Interviewer: This site mixes arginines and aspartates with patches of nonpolar surface, so a binder has to deal with both signs of charge while fitting the greasy parts between them. The target is a DinB-like domain-containing protein from Actinomarinicola tropica.

Its sequence is: MPEIDLSSMQPGDAAAALRSFPRRYRDAARTAATDLDGEPDEAALEEMARRPGPDGWSATDVVTAAADRLADAHDVLTRALVTDTAVPSHLTATPSQVPSGGSGTMEDALGRLDASSTRLAEVVDDADPERWTATLPVDDGGTTTPLQLLQTSVAPVVVWIREVDKVLRAVRGRPRS

The starting design, a 70-residue minibinder, is: SSEYYARLFAAAEEELDRLLREFRESGDDSEEADAAFATALFNMYFRVLRPLEEARREDRRRSSSSSSSS

Backbone model:
């Protein structure tokens, strides 16, 4: 996993990132489409977006995973910022792999990402600042905080912007150098 | 005004576009490049996007102002 100092990310940094994700992800997907004959082609994008890359997941899988992670974080943080809610253990670590095998479209995944990113940013904006450091139980033991949960949810989605680009380039056969 | 912040966000997003293009054109798909990319994006969020979003929130709060009892 990349060495990123997650402890320096504050709630405001996360909210800014969350609000940029819809544009960043859509631009990554659209860049791949515009390189096809110079015109955007939604059908061609969707066809390439479902091809698995070298690691076994498609670009659509990446965006779906990002949308799902932020939706899960939103659901937990909505509760955890007001009460001592147990945190699912899968949200306490940065994932190293992308779930694959989904059947959704890239456009649907982008729309779900937009919604989950926006909703989570609103939760962050509305949060009582003192709650970010509250101690929360994790459902498999241990403890975390709402801030740590936010950090581990946002960080992989930042990294995955580049993963979308990498997968789409690999399935198009585009030169790497 | 909202147009002022829209211009500042557009400028910040344009710099992010340039950064992403540089990483894309490098052709380096290693985990080290992924880490460098993530670090560069987080630095942009700290130095540019976070201050802009905080300023926008403060401006929205003032624009919906009601009393002077704060």
């Amino acid at each position: 996993m990349p060495e990123i100092d997650l402890s320096s990310m504050q709630p405001g940094d996360a909210a800014a990132a969350l609000r940029s994700f819809p544009r960043r992800y859509r631009d990554a997907a659209r860049t791949a489409a515009t390189d096809l004959d110079g015109e955007p082609d939604e059908a061609a994008l969707e066809e390439m977006a479902r091809r698995p890359g070298p690691d076994g997941w498609s670009a659509t899988d990446v965006v779906t995973a990002a949308a799902d992670r932020l939706a899960d974080a939103h659901d937990v943080l909505t509760r955890a910022l007001v009460t001592d809610t147990a945190v699912p253990s899968h949200l306490t670590a940065t994932p190293s792999q992308v779930p694959s095998g989904g059947s959704g479209t890239m456009e649907d995944a982008l729309g779900r990402l937009d919604a989950s990113s926006t909703r989570l940013a609103e939760v962050v904006d509305d949060a009582d600042p003192e709650r970010w450091t509250a101690t929360l139980p994790v459902d498999d033991g241990g403890t975390t905080t709402p801030l740590q949960l936010l950090q581990t949810s946002v960080a992989p989605v930042v990294v995955w912007i580049r993963e979308v680009d990498k997968v789409l380039r690999a399935v198009r056969g585009r030169p790497r150098s | 005004s909202s147009e002022y912040y829209a211009r500042l966000f557009a400028a910040a997003e344009e710099e992010l576009d340039r950064l992403l293009r540089e990483f894309r054109e490098s052709g380096d798909d290693s985990e080290e490049a992924d880490a460098a990319f993530a670090t560069a994006l987080f630095n942009m969020y700290f130095r540019v996007l976070r201050p802009l979003e905080e300023a926008r929130r403060e401006d929205r709060r003032r624009s919906s102002s009601s009393s002077s009892s704060s």

What is the evidence here?

Designer: Every structure is a model, and every verdict on binding is a prediction drawn from it, not a measurement. Each variant is compared with the baseline, the best design up to that point.

Interviewer: What happens with D17N, D28Q and D34E?

Designer: They give a predicted loss. In the baseline, binder Asp17 forms salt bridges with target Arg23 and Arg24, loop residue Asp28 hydrogen-bonds to target Arg162 through backbone, and Asp34 pairs with target Arg162 and Lys166. Removing two negative charges and lengthening a third may weaken that pairing, but the variant cannot be placed reliably.

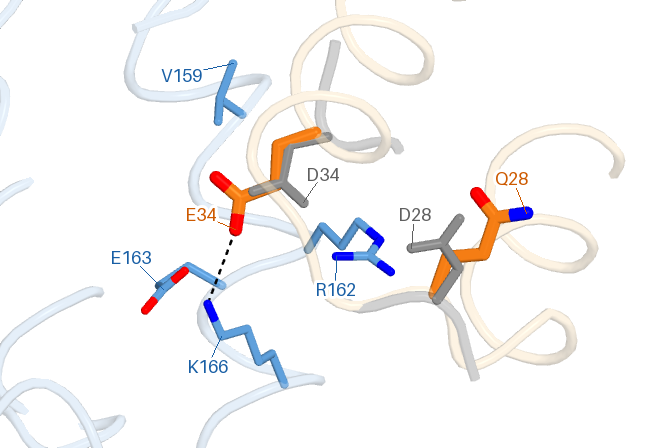
D34E and D28Q near target Arg162 and Lys166, with old side chains gray, new ones orange and target residues blue. Throughout, dashed lines are the polar contacts of just the one model drawn; the description keeps to bonds found in a majority of the models.

Interviewer: And F42L with Y45V, in the binder's second helix?

Designer: Predicted affinity rises sharply, and this becomes the baseline. Phe42 lay against target Ile4, Met9, Ala155 and Val158, whereas Leu42 meets Leu6 and Val158. Tyr45 touched target Ala17 and Val158 and hydrogen-bonded to Ser20; Val45 simply rests on Ala16 and Ala17. Smaller nonpolar side chains may let the helix seat better, though I can't divide the credit.

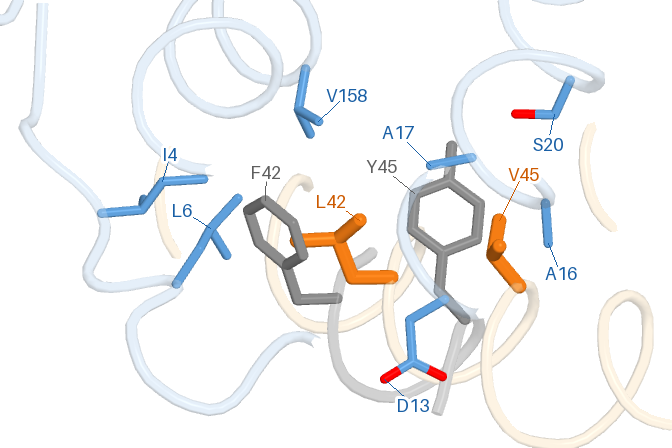
Y45V and F42L with target Leu6, Ala16, Ala17, Ser20 and Val158.

Interviewer: What about E13L and E14D, in the first helix?

Designer: That variant comes out far behind in the prediction. Binder Glu13 had a salt bridge and a backbone hydrogen bond with target Arg24, and Leu13 keeps only the contact with target Arg23. Asp14 gains a salt bridge to that Arg23, where Glu14 had no lasting partner, but it apparently cannot compensate.

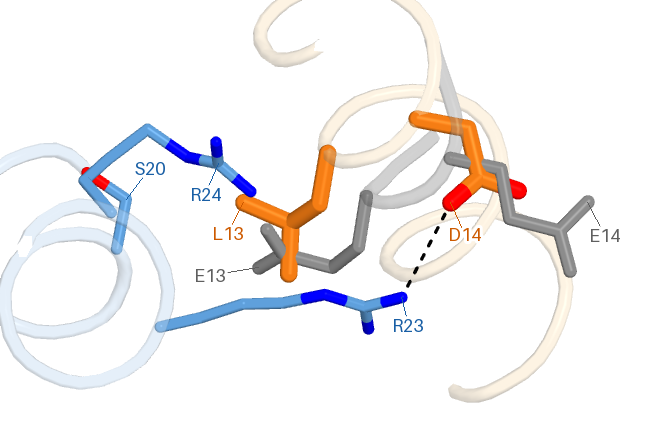
E13L and E14D beside target Ser20, Arg23 and Arg24.

Interviewer: How do L20R and R50H fare?

Designer: They bring a predicted gain, and both are carried forward. Binder Leu20 touched target Ala28 and Ile161. Arg20 keeps those contacts and adds a salt bridge to Asp165 and hydrogen bonds to Thr31 and the backbone of Asp27. Arginine plausibly suits this spot because its stem is greasy and its tip polar. Meanwhile binder His50 replaces Arg50's salt bridge to target Asp13 with a hydrogen bond. Neither mutation is tested alone.

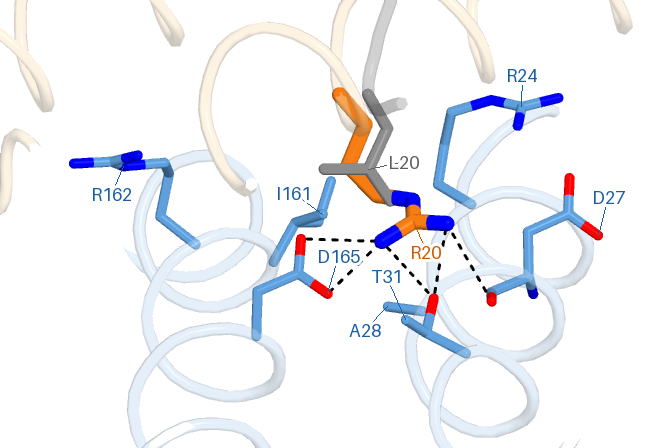
L20R among target Asp27, Ala28, Thr31, Ile161 and Asp165.

Interviewer: Take E13L, F37M and L49I together.

Designer: The combination is predicted to be very damaging, with no dependable binding mode. It removes binder Glu13's salt bridge to target Arg24 and the Phe37 ring that lay against target Ile161 and Arg162. Binder Leu49 only grazed target Ser20, so I suspect the other two mutations more.

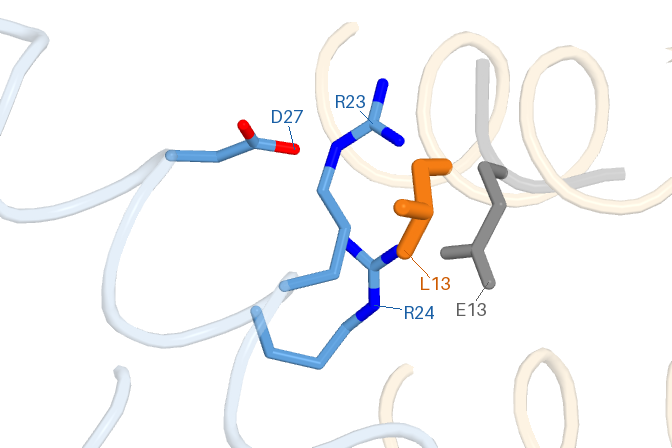
E13L near target Arg23, Arg24 and Asp27, with the variant laid onto the earlier design's pose.

Interviewer: What do D34Q, L41F and F46Y do?

Designer: They are predicted to be tolerated, with no real change, so the baseline stays. Binder Gln34 gives up salt bridges to target Arg162 and Lys166 but hydrogen-bonds to Glu163. Phe41 presses against target Phe21, Arg24, Val158 and Ile161, where Leu41 made only light contact. Tyr46 adds target Ser8 to Phe46's partners, Met9 and Asp13. Extra packing may offset the lost charge pairs.

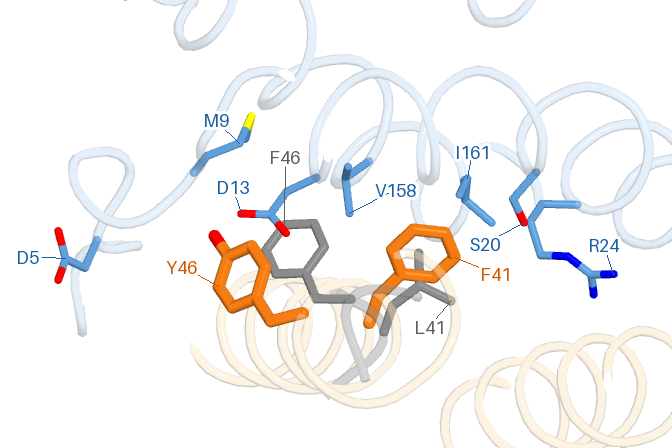
L41F and F46Y with target Met9, Asp13, Arg24, Val158 and Ile161.

Interviewer: And D34Q paired with F37M?

Designer: Predicted affinity falls steeply, and the model finds no convincing placement. Binder Asp34 and Phe37 both engaged target Arg162, one by charge and one by packing. Since Gln34 was tolerated in other company, suspicion falls on Met37, or on changing both at once.

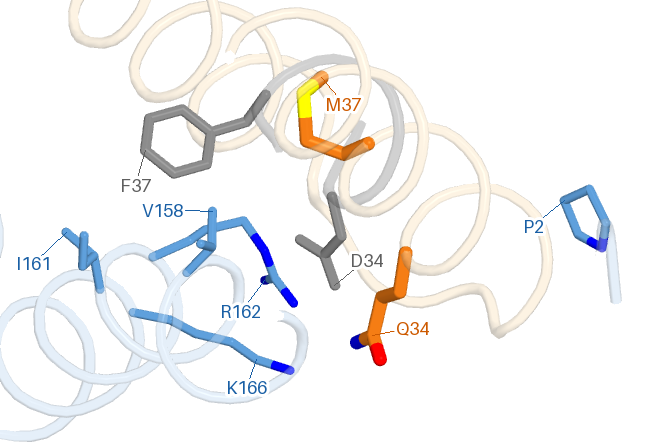
D34Q and F37M near target Ile161, Arg162 and Lys166.

Interviewer: What is the result of L49D and R56E?

Designer: A large predicted loss, without a trustworthy model of the complex. Binder Leu49 only brushed target Ser20, and Arg56 had no consistent partner, so the old contacts don't explain it. Aspartate is a poor helix former and costly to shield from water, which might matter.

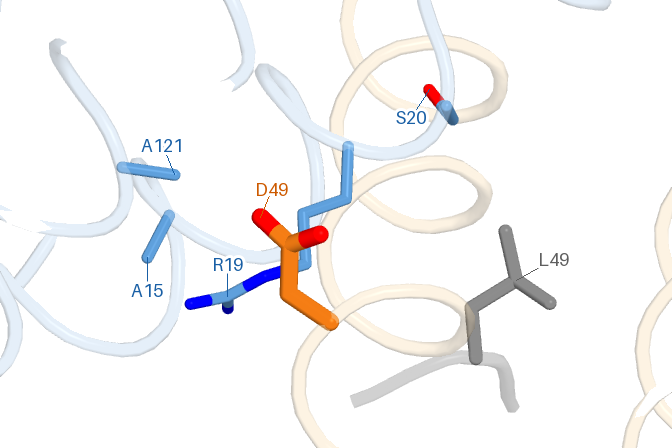
L49D near target Arg19 and Ser20, with the variant laid onto the earlier design's pose.

Interviewer: How about D34N, A35M and F37M?

Designer: That set is computed to be strongly unfavorable, and its position on the target is uncertain. Binder Ala35 only skimmed target Pro2 and Glu3. The likelier costs are Asp34's salt bridges and the Phe37 ring, since flexible methionine lacks a flat face to lay against target Arg162.

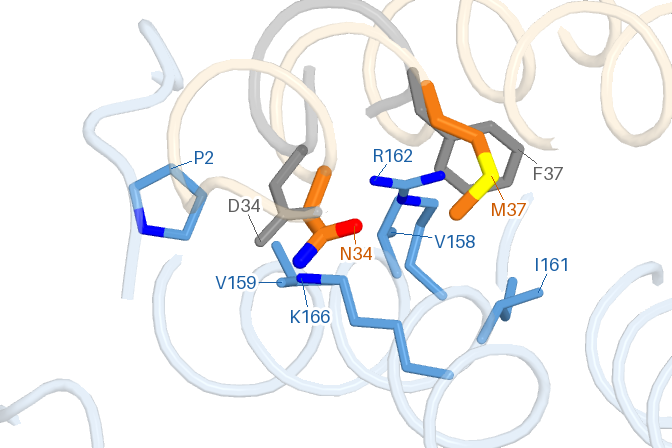
D34N and F37M near target Ile161, Arg162 and Lys166, with the variant laid onto the earlier design's pose.

Interviewer: Suppose the mutations are F37Y, H50R and R60E.

Designer: The variant comes out level in the prediction and is not kept. Binder Tyr37 covers target Ile161 and Arg162 as phenylalanine did. Arg50 restores the salt bridge to target Asp13 in place of histidine's hydrogen bond, and position 60 makes no stable contact either way. Both kinds of partner for that aspartate seem workable.

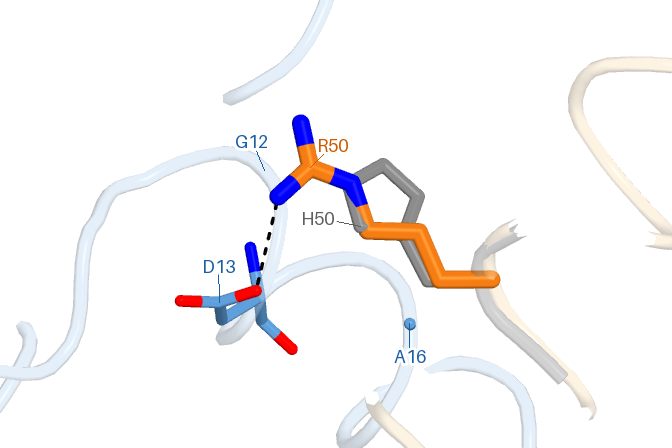
H50R beside target Gly12, Asp13 and Ala16.

Interviewer: And A12G with F37Y?

Designer: Predicted affinity falls. Binder position 12 has no regular target contact before or after, and Tyr37 retains target Ile161 and Arg162. Binder His50 loses its hydrogen bond to target Asp13. Glycine may loosen the first helix, but the local contacts offer no explanation.

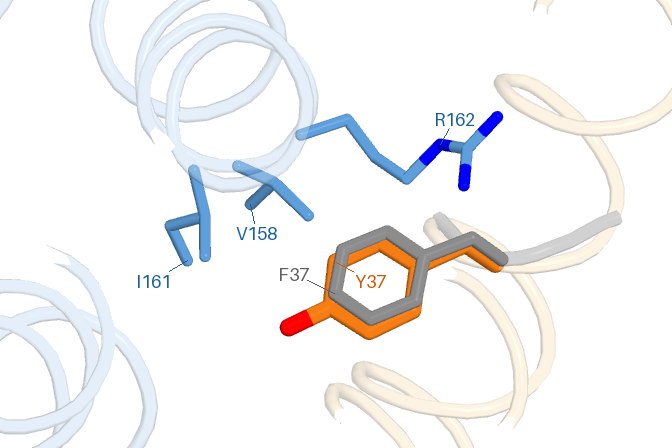
F37Y against target Val158, Ile161 and Arg162.

Interviewer: What if F37Y comes with L41I?

Designer: This pair comes out behind in the prediction. Binder Ile41 sits against target Val158 and Ile161, which Leu41 touched lightly. However, binder Tyr37 and Arg20 both lose target Ile161, and Arg20 also loses its hydrogen bond to the backbone of target Asp27. The beta-branched isoleucine may displace its neighbors.

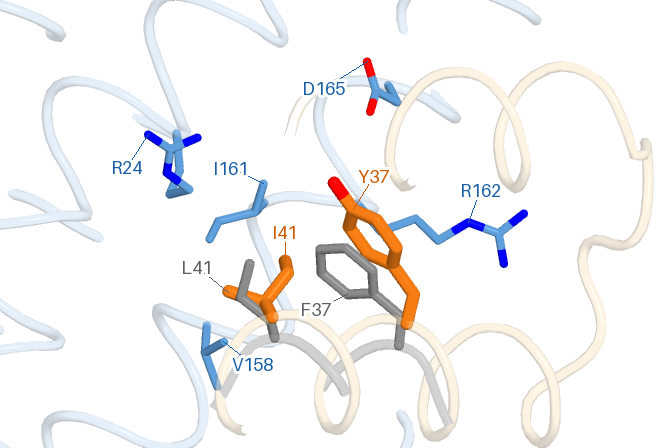
F37Y and L41I with target Arg24, Val158, Ile161 and Arg162.

Interviewer: What about A12G, F23L and F37Y?

Designer: The trio is predicted to be advantageous and becomes the baseline. Without F23L, the other two gave a predicted loss, so leucine makes the difference in this background. Binder Leu23 still touches target Arg162 but drops Phe23's backbone hydrogen bond to it. Tyr37 keeps its partners, and Gly12 still has none. Elsewhere, binder Phe9 and Glu13 gain packing and a salt bridge, respectively, with target Arg23, and Leu41 settles against target Val158. The smaller side chain may allow a better overall fit.

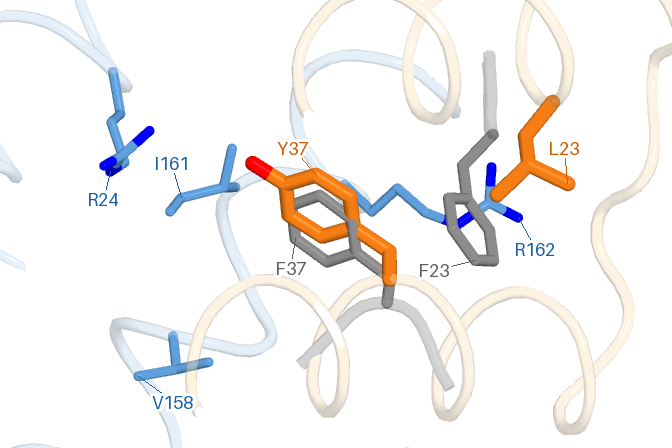
F37Y and F23L near target Val158, Ile161 and Arg162.

Interviewer: How does the design respond to R20K and E31R?

Designer: With a large predicted loss. Binder Arg20 hydrogen-bonded to target Thr31 and paired with Asp165, while Lys20 holds on to neither. Lysine keeps the charge but lacks arginine's reach and broad hydrogen-bonding tip. E31R may contribute too: it loses faint contact with target Met1 and Pro2 and adds positive charge facing an arginine-rich site.

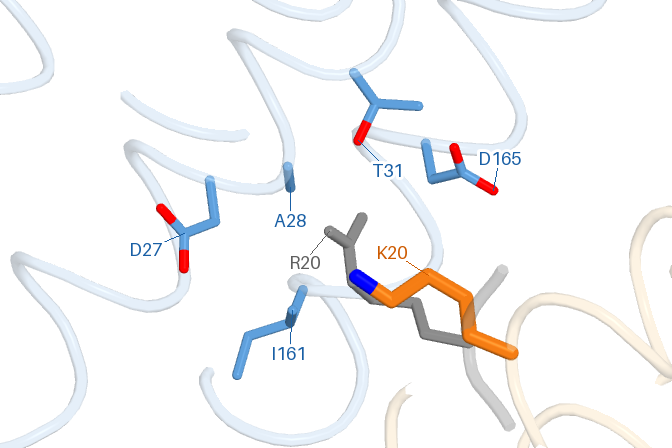
R20K near target Asp27, Thr31 and Asp165.

Interviewer: And D34I with H50F?

Designer: They are computed to be highly unfavorable, leaving no credible docked arrangement. Binder Asp34 paired with target Arg162 and Lys166, and His50 hydrogen-bonded to target Asp13. Nonpolar replacements can do neither, which probably leaves those target charges poorly satisfied.

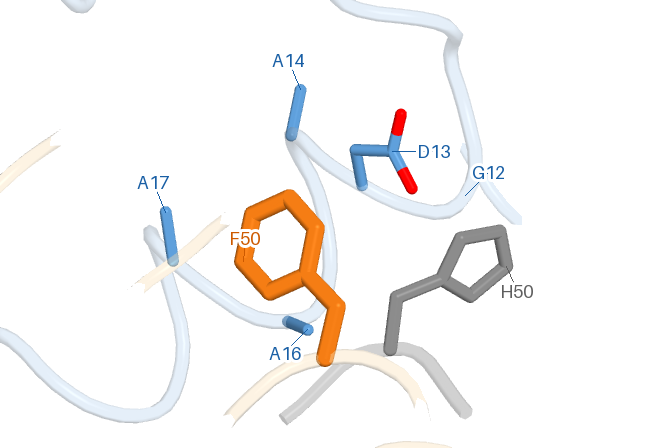
H50F beside target Gly12, Asp13 and Ala16.

Interviewer: Where do L23F, D28Y and F46M land?

Designer: Behind the baseline in the prediction. Binder Phe23 spreads from target Arg162 onto Asp165, Lys166 and Arg169, while binder Arg20 and Arg24 lose their packing against target Asp165, so the ring may crowd them. Tyr28 keeps the backbone hydrogen bond to target Arg162 but sheds a negative charge. Met46 retains target Met9 and Asp13.

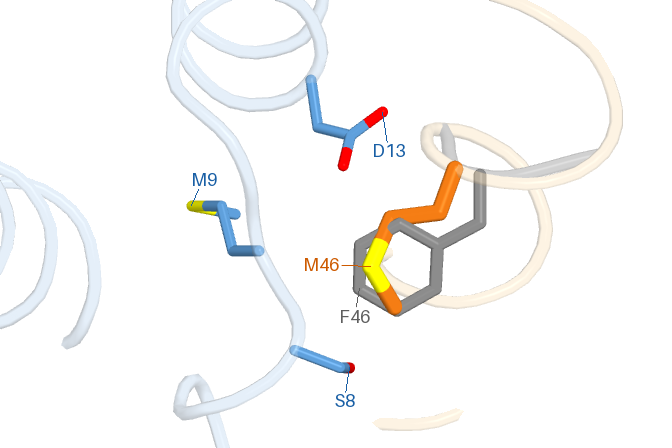
F46M with target Ser8, Met9 and Asp13.

Interviewer: What comes of E13Q, L41M and L42F?

Designer: Predicted affinity drops a long way. Binder Gln13 makes hydrogen bonds to target Arg23 and Arg24 where glutamate made salt bridges, although binder Asp17 now pairs with both. Met41 keeps target Val158 and exchanges Arg24 for Ala17 and Phe21, and Phe42 moves from target Leu6 to Met9 and Val158. Binder Val45 and Phe46 lose target Ala17 and Met9, respectively. Lost charge and added bulk are both plausible causes.

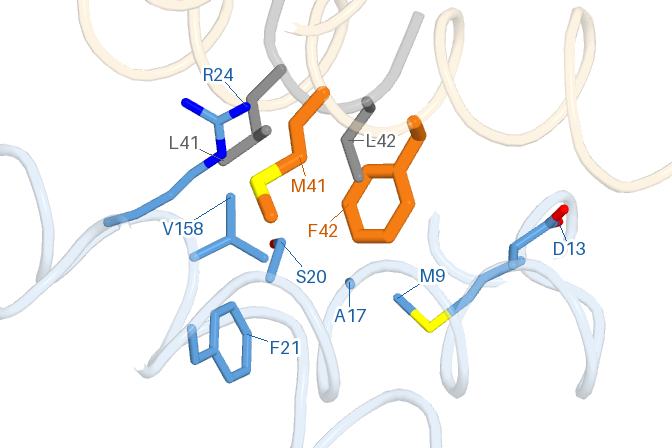
L41M and L42F among target Met9, Ala17, Phe21, Arg24 and Val158.

Interviewer: Which design is best overall?

Designer: The one carrying A12G, L20R, F23L, F37Y, F42L, Y45V and R50H. It comes out far ahead of the start in the prediction, with a confidently modeled interface.

Its sequence is: SSEYYARLFAAGEEELDRLRRELRESGDDSEEADAAYATALLNMVFRVLHPLEEARREDRRRSSSSSSSS

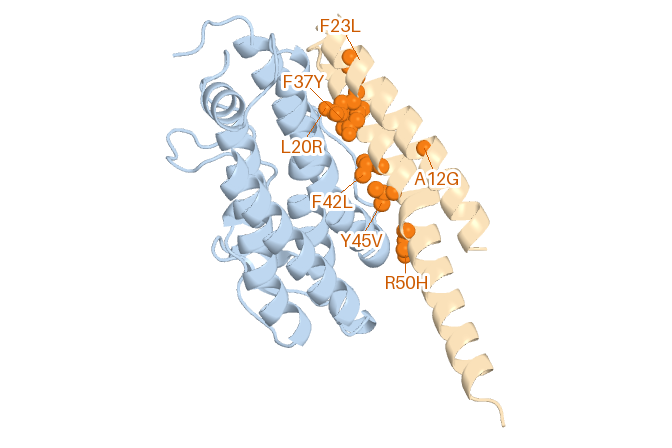
The final complex, with the target pale blue, the binder pale orange and side chains that differ from the start as orange spheres.

Interviewer: So what does this target want from a binder?

Designer: The predictions favor specific polar partners around a compact nonpolar center, though most mutations come in groups, so single assignments are inferences. On the binder's first helix, they favor glutamate at 13 for target Arg23 and Arg24, arginine at 20 for target Thr31 and Asp165, and leucine at 23 beside target Arg162. Aspartates at binder positions 29 and 34 serve target Arg169, Arg162 and Lys166, although glutamine at 34 is tolerated in one combination.

On the second helix, they favor an aromatic ring at 37 against target Ile161 and Arg162, leucine at 42 near target Leu6, and valine at 45 over target Ala17. Leucine or phenylalanine appears workable at 41, phenylalanine or tyrosine at 46, and histidine or arginine at 50, facing target Asp13.

The predictions argue against neutralizing binder Glu13, putting lysine at 20 or methionine at 37, restoring bulky rings at 42 and 45, and making 34 and 50 nonpolar. Additional contacts alone are no guarantee of better predicted binding.